A tryptophan on a strand of the target, a Uma2 family endonuclease from Chromatiaceae, offers a broad aromatic face to a 67-residue minibinder. Nearby lie loops, another strand and two arginines on a helix. Every structure and reported effect here comes from computation rather than measurement.

Target sequence: MSAGLQPEDLPHYSVEDYVQWSGDWELIHGIPYAMSPAPTKLHQKLTLAIGNQLLSESAECPDCEVLLETDWVIRADTLLRPDVAVVCGDDNPRHIAKTPDIVCEVLSPSTARRDEGLKLREYEEAGVRYYVLIDPEQLMARVFQHSGKGFQGPAECTREHFRFEKSRCPLSLDFDALFRPFR

Starting binder: MLVLTKEYGDLAELEVYQDEEGRIYVVLYPKDGSSPFPKKPPYFVYEADGDPEEAAEEALKEVLKRR

Predicted structure:
């Protein structure tokens, strides 16, 4: 559990509890966190553009799928909903059940601290190979790459064509093309 | 550490915590007498910045967007 809030002082919930709730929540070590209920158009345009680039290249990888805003069940008490995920060899029909190779999050003011803190650590511990943080205000990406011992970097990208060479599917993101419509 | 509590009528109670690094966590307890199945968690956490009073107001605004 990250610093600050004392988890022993709050009730803990499970994914079985989560499925009974309506609305948009994430569950981290049993503690429910609110997600933004109404993302901005910019957030959604960037998310869609990232998904489109990855999906276009993933046709050569029938075992891998590119998913938007899909729940990832990590543990009985932990469930996250990344903006974009690339997961391979996952035959669960409802949610992501295996560790994605690539996770992308588009920052918003209400979620930025969690994306840079608790969620970054969860993705690192789970072995996500690439974690891409998109800053829509700066039109810049930070790409963390897993070394086997933890995340390295980030690499800061604004115009780079970044290749995910350690992903099971040879994918890339063209950050110049991604950000140009918003400059 | 708990640095502020607030009650917003019949909508919610809020507790604002600040950790050693100055980070703000708002724990929000909705007041809701809805149908026999809970449709929200009994509490949830909202992360914020700034001073505790402003964080509480920001968290309430985000909750109201969910109505």
């Amino acid at each position: 559990m990250s610093a600050g809030l004392q988890p022993e002082d709050l009730p803990h919930y499970s994914v079985e509890d989560y499925v009974q709730w309506s609305g948009d929540w994430e569950l981290i070590h049993g503690i429910p966190y609110a997600m933004s209920p109404a993302p901005t158009k910019l957030h959604q345009k960037l998310t869609l553009a990232i998904g489109n680039q990855l999906l276009s290249e993933s046709a050569e990888c029938p075992d891998c799928e590119v998913l938007l805003e899909t729940d990832w069940v990590i543990r009985a008490d932990t469930l996250l909903r990344p903006d974009v995920a690339v997961v391979c060899g996952d035959d669960n029909p409802r949610h992501i059940a295996k560790t994605p190779d690539i996770v992308c999050e588009v920052l918003s003011p209400s979620t930025a601290r969690r994306d840079e803190g608790l969620k970054l650590r969860e993705y690192e511990e789970a072995g996500v190979r690439y974690y891409v943080l998109i800053d829509p205000e700066q039109l810049m990406a930070r790409v963390f790459q897993h070394s086997g011992k933890g995340f390295q970097g980030p690499a800061e990208c604004t115009r780079e064509h970044f290749r995910f060479e350690k992903s099971r599917c040879p994918l890339s993101l063209d950050f110049d093309a991604l950000f140009r419509p918003f400059r | 550490m708990l640095v502020l509590t607030k009650e917003y009528g019949d909508l919610a109670e809020l507790e604002v915590y600040q950790d050693e690094e100055g980070r703000i966590y708002v724990v929000l307890y909705p007041k809701d007498g809805s149908s026999p199945f809970p449709k929200k968690p009994p509490y949830f956490v909202y992360e914020a910045d700034g001073d505790p009073e402003e964080a509480a107001e920001e968290a309430l605004k985000e909750v109201l967007k969910r109505r």

Mutations are always in the binder, and each round builds on the running best, initially the starting design.

## Round 1: Lys40 and Glu47

Q: Are Lys40 to Glu and Glu47 to Phe predicted to make this a weaker binder?

A: Yes, weaker by prediction. Loop residue Lys40 originally rests on target Trp25, while Glu47, on the fourth strand, touches target Tyr33 and forms a salt bridge with Arg114. The variant cannot be placed reliably, and neither mutation can be singled out.

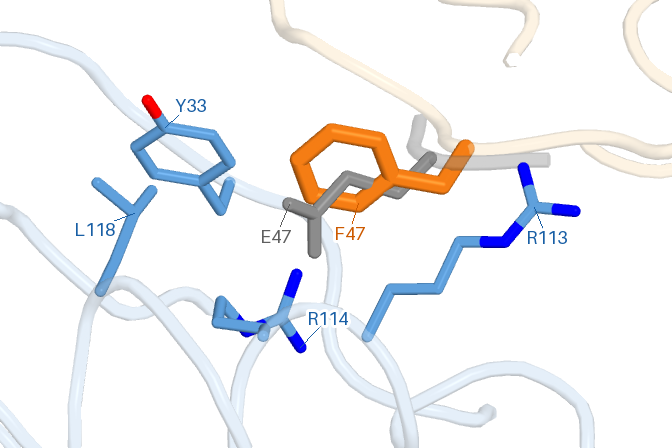
Glu47 to Phe near target Tyr33, Arg113 and Arg114, with the old side chain gray, the new orange and the target's residues blue. Only one of the repeated predictions is pictured each time, with dashes for its possible hydrogen bonds; only those that persist from model to model count as bonds in the text.

## Round 2: Pro41 and Val45

Q: Is predicted binding gained or reduced with Pro41 to Met and Val45 to Phe?

A: Greatly reduced. Loop residue Pro41 nestles against target Trp21, Trp25 and Pro32, and Val45 pairs its strand backbone with target Pro32 and Ala34. The variant's placement is uncertain; larger side chains may crowd either spot.

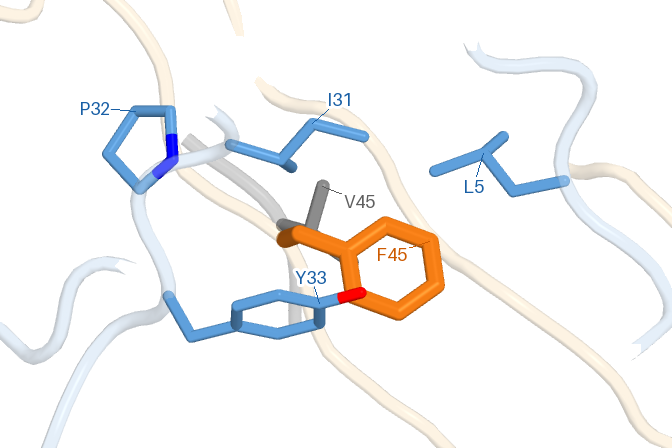
Val45 to Phe, laid onto the earlier pose, near target Leu5, Ile31, Pro32 and Tyr33.

## Round 3: Pro38 and Lys40

Q: Is this binder improved by Pro38 to Gly and Lys40 to Ile?

A: It appears so in the prediction, and both carry forward. Loop position 38 only grazes the target before and after. Ile40 keeps lysine's contact with target Trp25. An uncharged, greasy side chain may suit that ring better, though glycine's flexibility could also contribute.

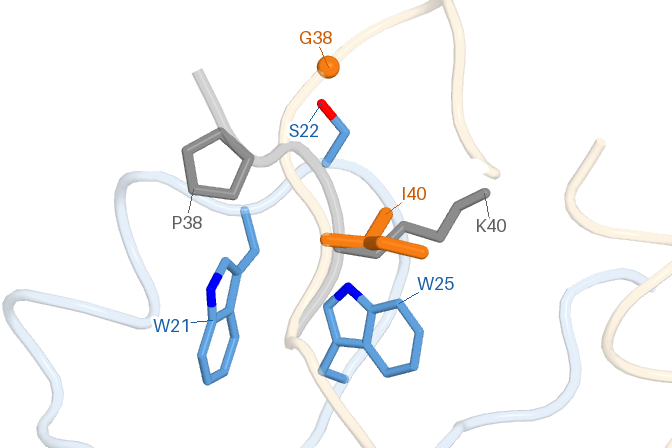
Lys40 to Ile and Pro38 to Gly beside target Trp21, Ser22 and Trp25.

## Round 4: Leu2

Q: With Leu2 to Gln, would you expect a stronger or weaker binder?

A: Weaker, as modelled. Leu2, on the first strand, has no lasting target contact, and glutamine merely brushes target Ser2, Ala3 and Gly4. Binder Tyr25 gains contact with target Pro7, but Ala48 loses its backbone hydrogen bond to target Arg113. The cause remains unclear.

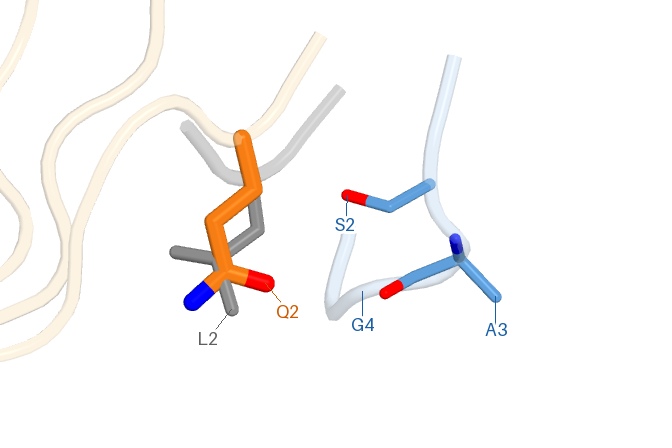
Leu2 to Gln near target Ser2, Ala3 and Gly4.

## Round 5: Pro42 and Ala48

Q: Is the variant with Pro42 to Ser and Ala48 to Asp predicted to bind less well than the running best?

A: Yes, far weaker binding is predicted. In the loop, Ser42 hydrogen-bonds to target Tyr13, where proline lay against it. On the strand, Asp48 touches target Arg113 but loses alanine's backbone bond. The binder shifts, and its Arg23 and Ile24 let go of that arginine. New polar contacts apparently fail to compensate.

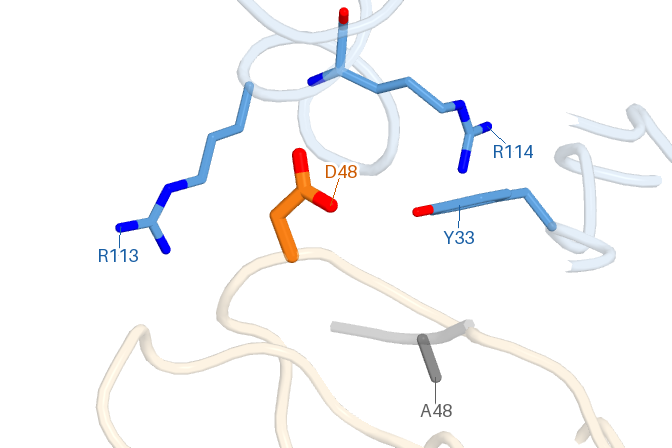
Ala48 to Asp near target Tyr33, Arg113 and Arg114, with the old binder laid onto the new pose.

## Round 6: Lys65

Q: Is Lys65 to Phe positive, negative or null for predicted affinity?

A: Null, most likely, so it is not kept. This helix lysine only skims target Pro37, and phenylalanine finds no steady partner, suggesting a peripheral position.

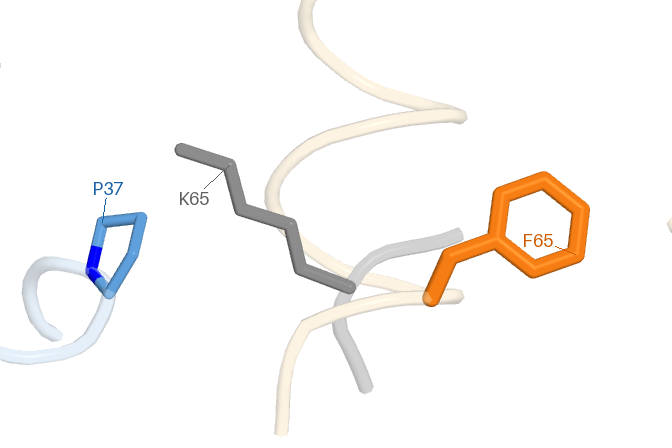
Lys65 to Phe near target Pro37.

## Round 7: Ile24

Q: Is Ile24 to Lys expected to make this a weaker binder?

A: No, predicted binding is about unchanged, and Ile24 stays. This third-strand position loses its backbone hydrogen bond to target Arg113, while binder Tyr46 gains contact with target Ser110. The bond seems dispensable.

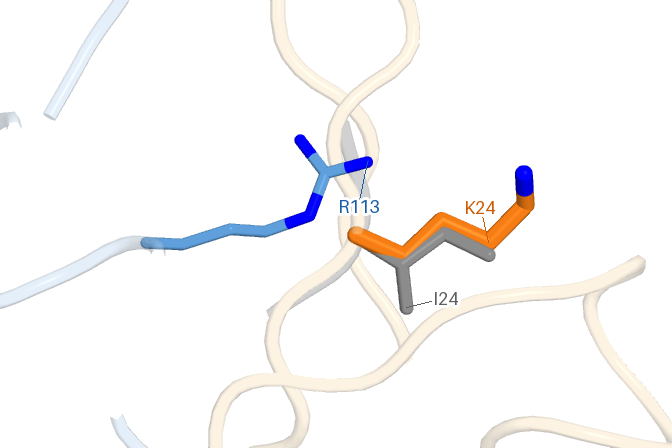
Ile24 to Lys near target Arg113.

## Round 8: Tyr29 and Phe37

Q: Is binding expected to be gained or reduced with Tyr29 to Met and Phe37 to Tyr?

A: Reduced. Strand position 29 loses its faint touch on target Leu10. Loop position 37 gives up a backbone hydrogen bond to target Ser22 and only grazes Gln20. Either loss could matter.

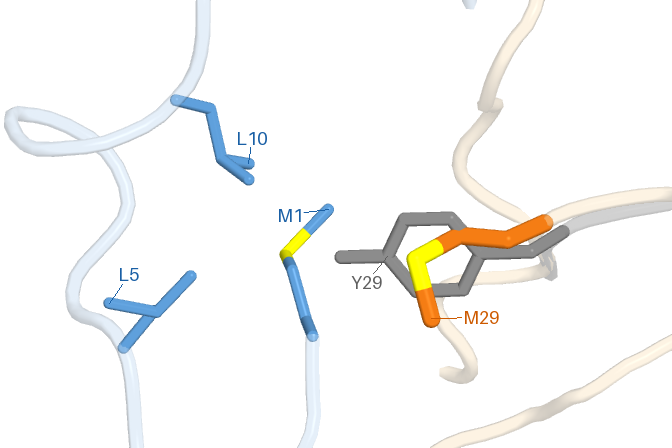
Tyr29 to Met near target Met1, Leu5 and Leu10.

## Round 9: Tyr43

Q: Is this binder improved by Tyr43 to Thr?

A: It appears not; the prediction hardly changes, and Tyr43 stays. This loop tyrosine touches target Leu10, Pro11, Tyr13, Ile31 and Pro32 and hydrogen-bonds to the Pro11 backbone. Threonine only rests against Pro11. A new bond from binder Tyr17 to the target Leu5 backbone may offset the loss.

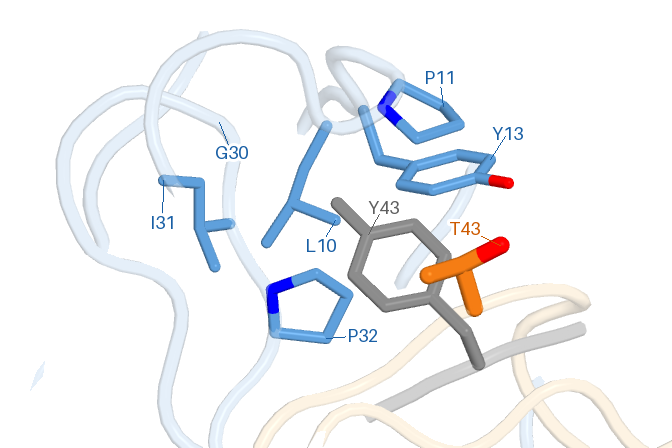
Tyr43 to Thr among target Leu10, Pro11, Tyr13, Ile31 and Pro32.

## Round 10: Pro41 and Glu47

Q: With Pro41 to Ile and Glu47 to Ala, would you expect a stronger or weaker binder?

A: Much weaker by prediction. The mutations remove the proline beside the target's tryptophans and the charge paired with target Arg114, and no dependable arrangement emerges. Both Pro41 replacements accompany large drops, hinting that its rigid ring matters, though neither is tested alone.

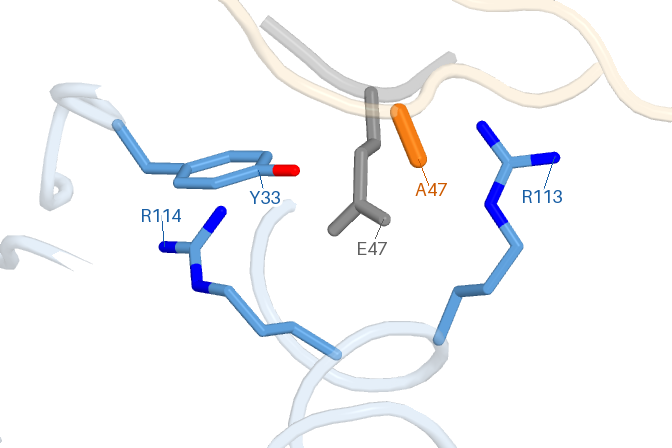
Glu47 to Ala, laid onto the earlier pose, near target Tyr33, Arg113 and Arg114.

## Round 11: Lys39 and Glu47

Q: With Lys39 to Ser and Glu47 to Tyr, is the variant expected to bind less well than the running best?

A: Yes, weaker binding is predicted. Ser39 preserves the loop's backbone bond to target Ser22. Tyr47 lies against target Tyr33, Arg113 and Arg114 but cannot form a salt bridge. Its bulk may fit poorly, although Ser39 could share the blame.

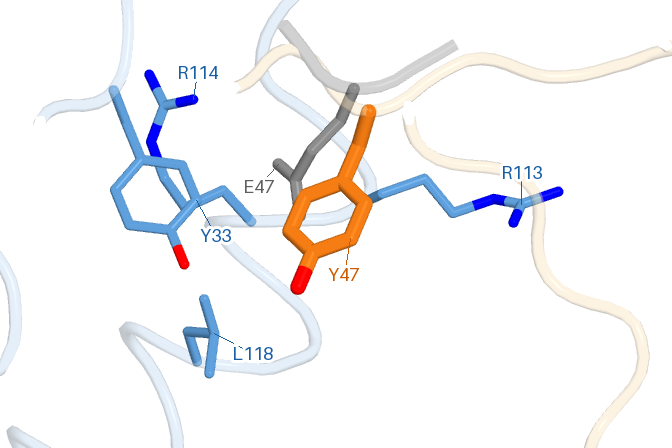
Glu47 to Tyr beside target Tyr33, Arg113 and Arg114.

## Round 12: Tyr25

Q: Is Tyr25 to Glu positive, negative or null for predicted affinity?

A: Positive, most likely, and it joins the running best. This third-strand tyrosine scarcely reaches target Arg113. Glutamate instead settles against target Gly4 and Leu5 and hydrogen-bonds to the backbone of Leu5 and Gln6, plausibly because a carboxylate suits exposed amide groups. Binder Tyr17 and Asp19 also engage this loop, while Ile24 and Ala48 lose their bonds to target Arg113.

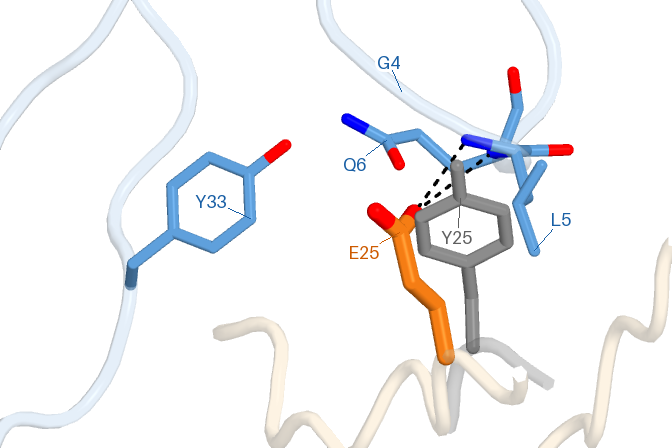
Tyr25 to Glu beside target Gly4, Leu5 and Gln6.

## Round 13: Gln18 and Glu47

Q: Are Gln18 to Lys and Glu47 to Asp predicted to make this a weaker binder?

A: Yes, weaker in the model. Position 18, on the second strand, loses a glancing contact with target Leu5. The shorter Asp47 keeps the salt bridge to target Arg114 but loses the backbone bond to it and the packing against it and Tyr33. Binder Glu25 also loosens its hold.

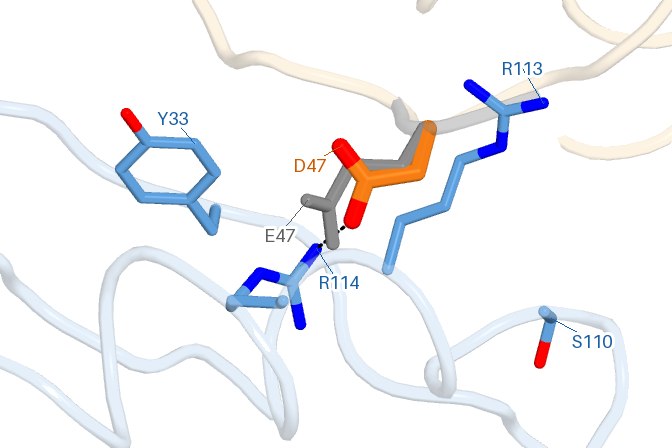
Glu47 to Asp near target Tyr33, Arg113 and Arg114.

## Round 14: Gln18

Q: Is predicted binding gained or reduced with Gln18 to Lys alone?

A: Neither; it is about unchanged, and Gln18 stays. Both side chains just brush target Leu5. This points to Asp47 as the previous round's problem, and suggests that a salt bridge there is not enough.

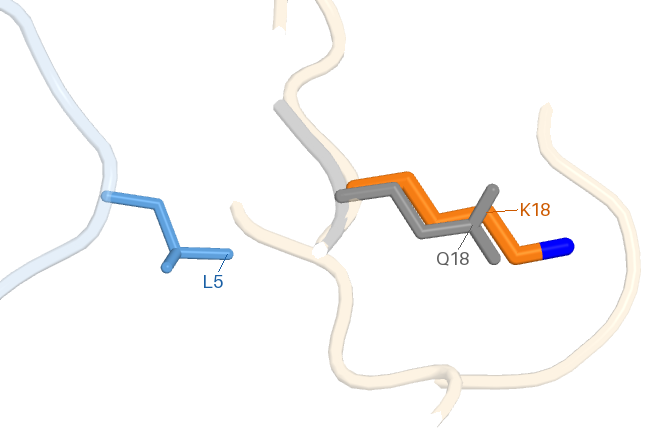
Gln18 to Lys near target Leu5.

## Round 15: Leu14 and Glu47

Q: Is this binder improved by Leu14 to Ala and Glu47 to Val?

A: It appears so by prediction, and both are kept. Second-strand position 14 has no steady target contact either way. Val47 gives up the interactions with target Arg114 but still leans on Tyr33, and binder Val45 gains contact with target Ile31. Compact, strand-favoring valine may fit well here, though Ala14 could help indirectly.

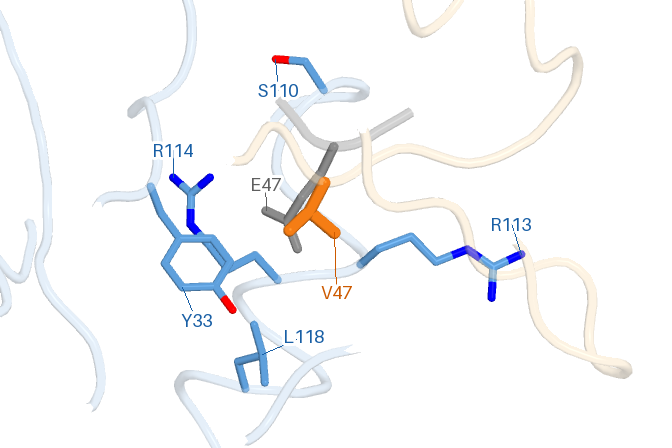
Glu47 to Val near target Tyr33, Arg113 and Arg114.

## Round 16: Tyr43

Q: With Tyr43 to Leu, would you expect a stronger or weaker binder?

A: Weaker, as computed. Leucine keeps target Pro11 and Tyr13 but loses Leu10, Ile31, Pro32 and the hydrogen bond. Threonine lost more at no clear cost in an earlier design, so these contacts alone do not explain the drop.

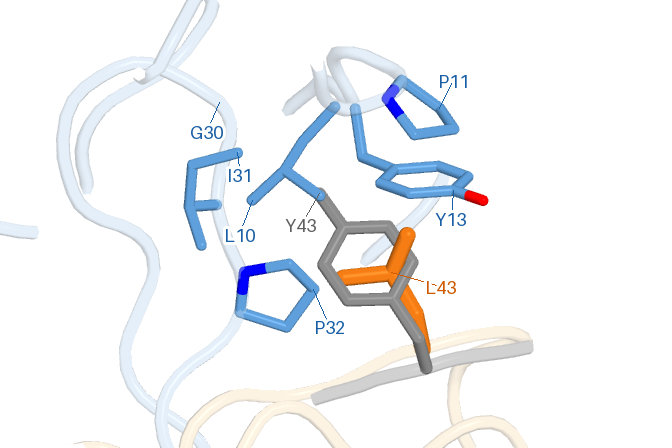
Tyr43 to Leu among target Leu10, Pro11, Tyr13, Ile31 and Pro32.

## Round 17: Val45 and Tyr46

Q: Is the variant with Val45 to Tyr and Tyr46 to Thr predicted to bind less well than the running best?

A: Yes, far weaker binding is predicted. Tyr45 keeps the strand pairing and additionally reaches target Leu5 and Leu10, while position 46 stays marginal. However, binder Val47 loses contact with target Tyr33, and Asp49 no longer rests against target Arg113. As in round 2, a ring at 45 may be too bulky, though neither round isolates it.

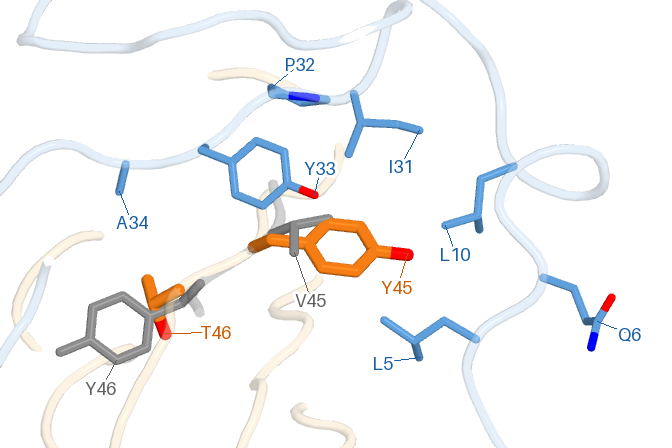
Val45 to Tyr and Tyr46 to Thr near target Leu5, Leu10, Ile31, Tyr33 and Ala34.

## What this target wants

The best design comes from round 15 and is predicted to bind far better than the start. It carries Leu14 to Ala, Tyr25 to Glu, Pro38 to Gly, Lys40 to Ile and Glu47 to Val.

Final binder: MLVLTKEYGDLAEAEVYQDEEGRIEVVLYPKDGSSPFGKIPPYFVYVADGDPEEAAEEALKEVLKRR

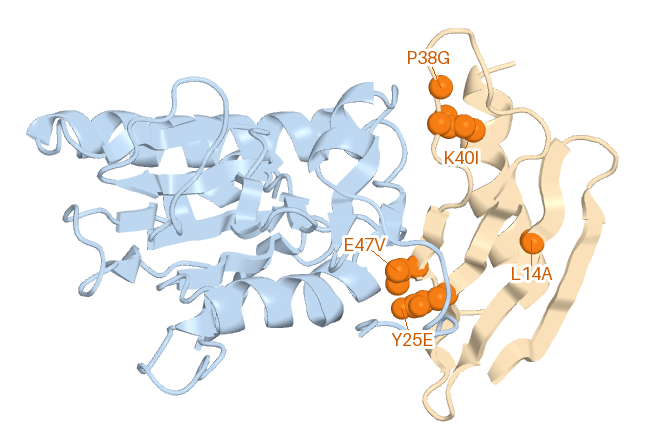
The final complex, with the target pale blue, the binder pale orange and side chains that differ from the start as orange spheres.

The predictions favor a binder strand paired with the target backbone at Pro32 and Ala34, with compact valines at 45 and 47 against Tyr33. They favor nonpolar Ile40, Pro41 and Phe44 around target Trp25, and Pro42 against target Tyr13. Tyrosine suits position 43, although threonine is tolerated in an earlier design. Polar anchors complete the interface: Glu25 to the backbone of target Leu5 and Gln6, the Lys39 backbone to target Ser22, and Asp49 to target Arg113.

The predictions argue against replacing Pro41 or Pro42, placing aromatic rings at 45 or 47, or putting aspartate at 47 or 48, though all these cautions come from paired mutations. Leu2 is also best left in place rather than changed to glutamine.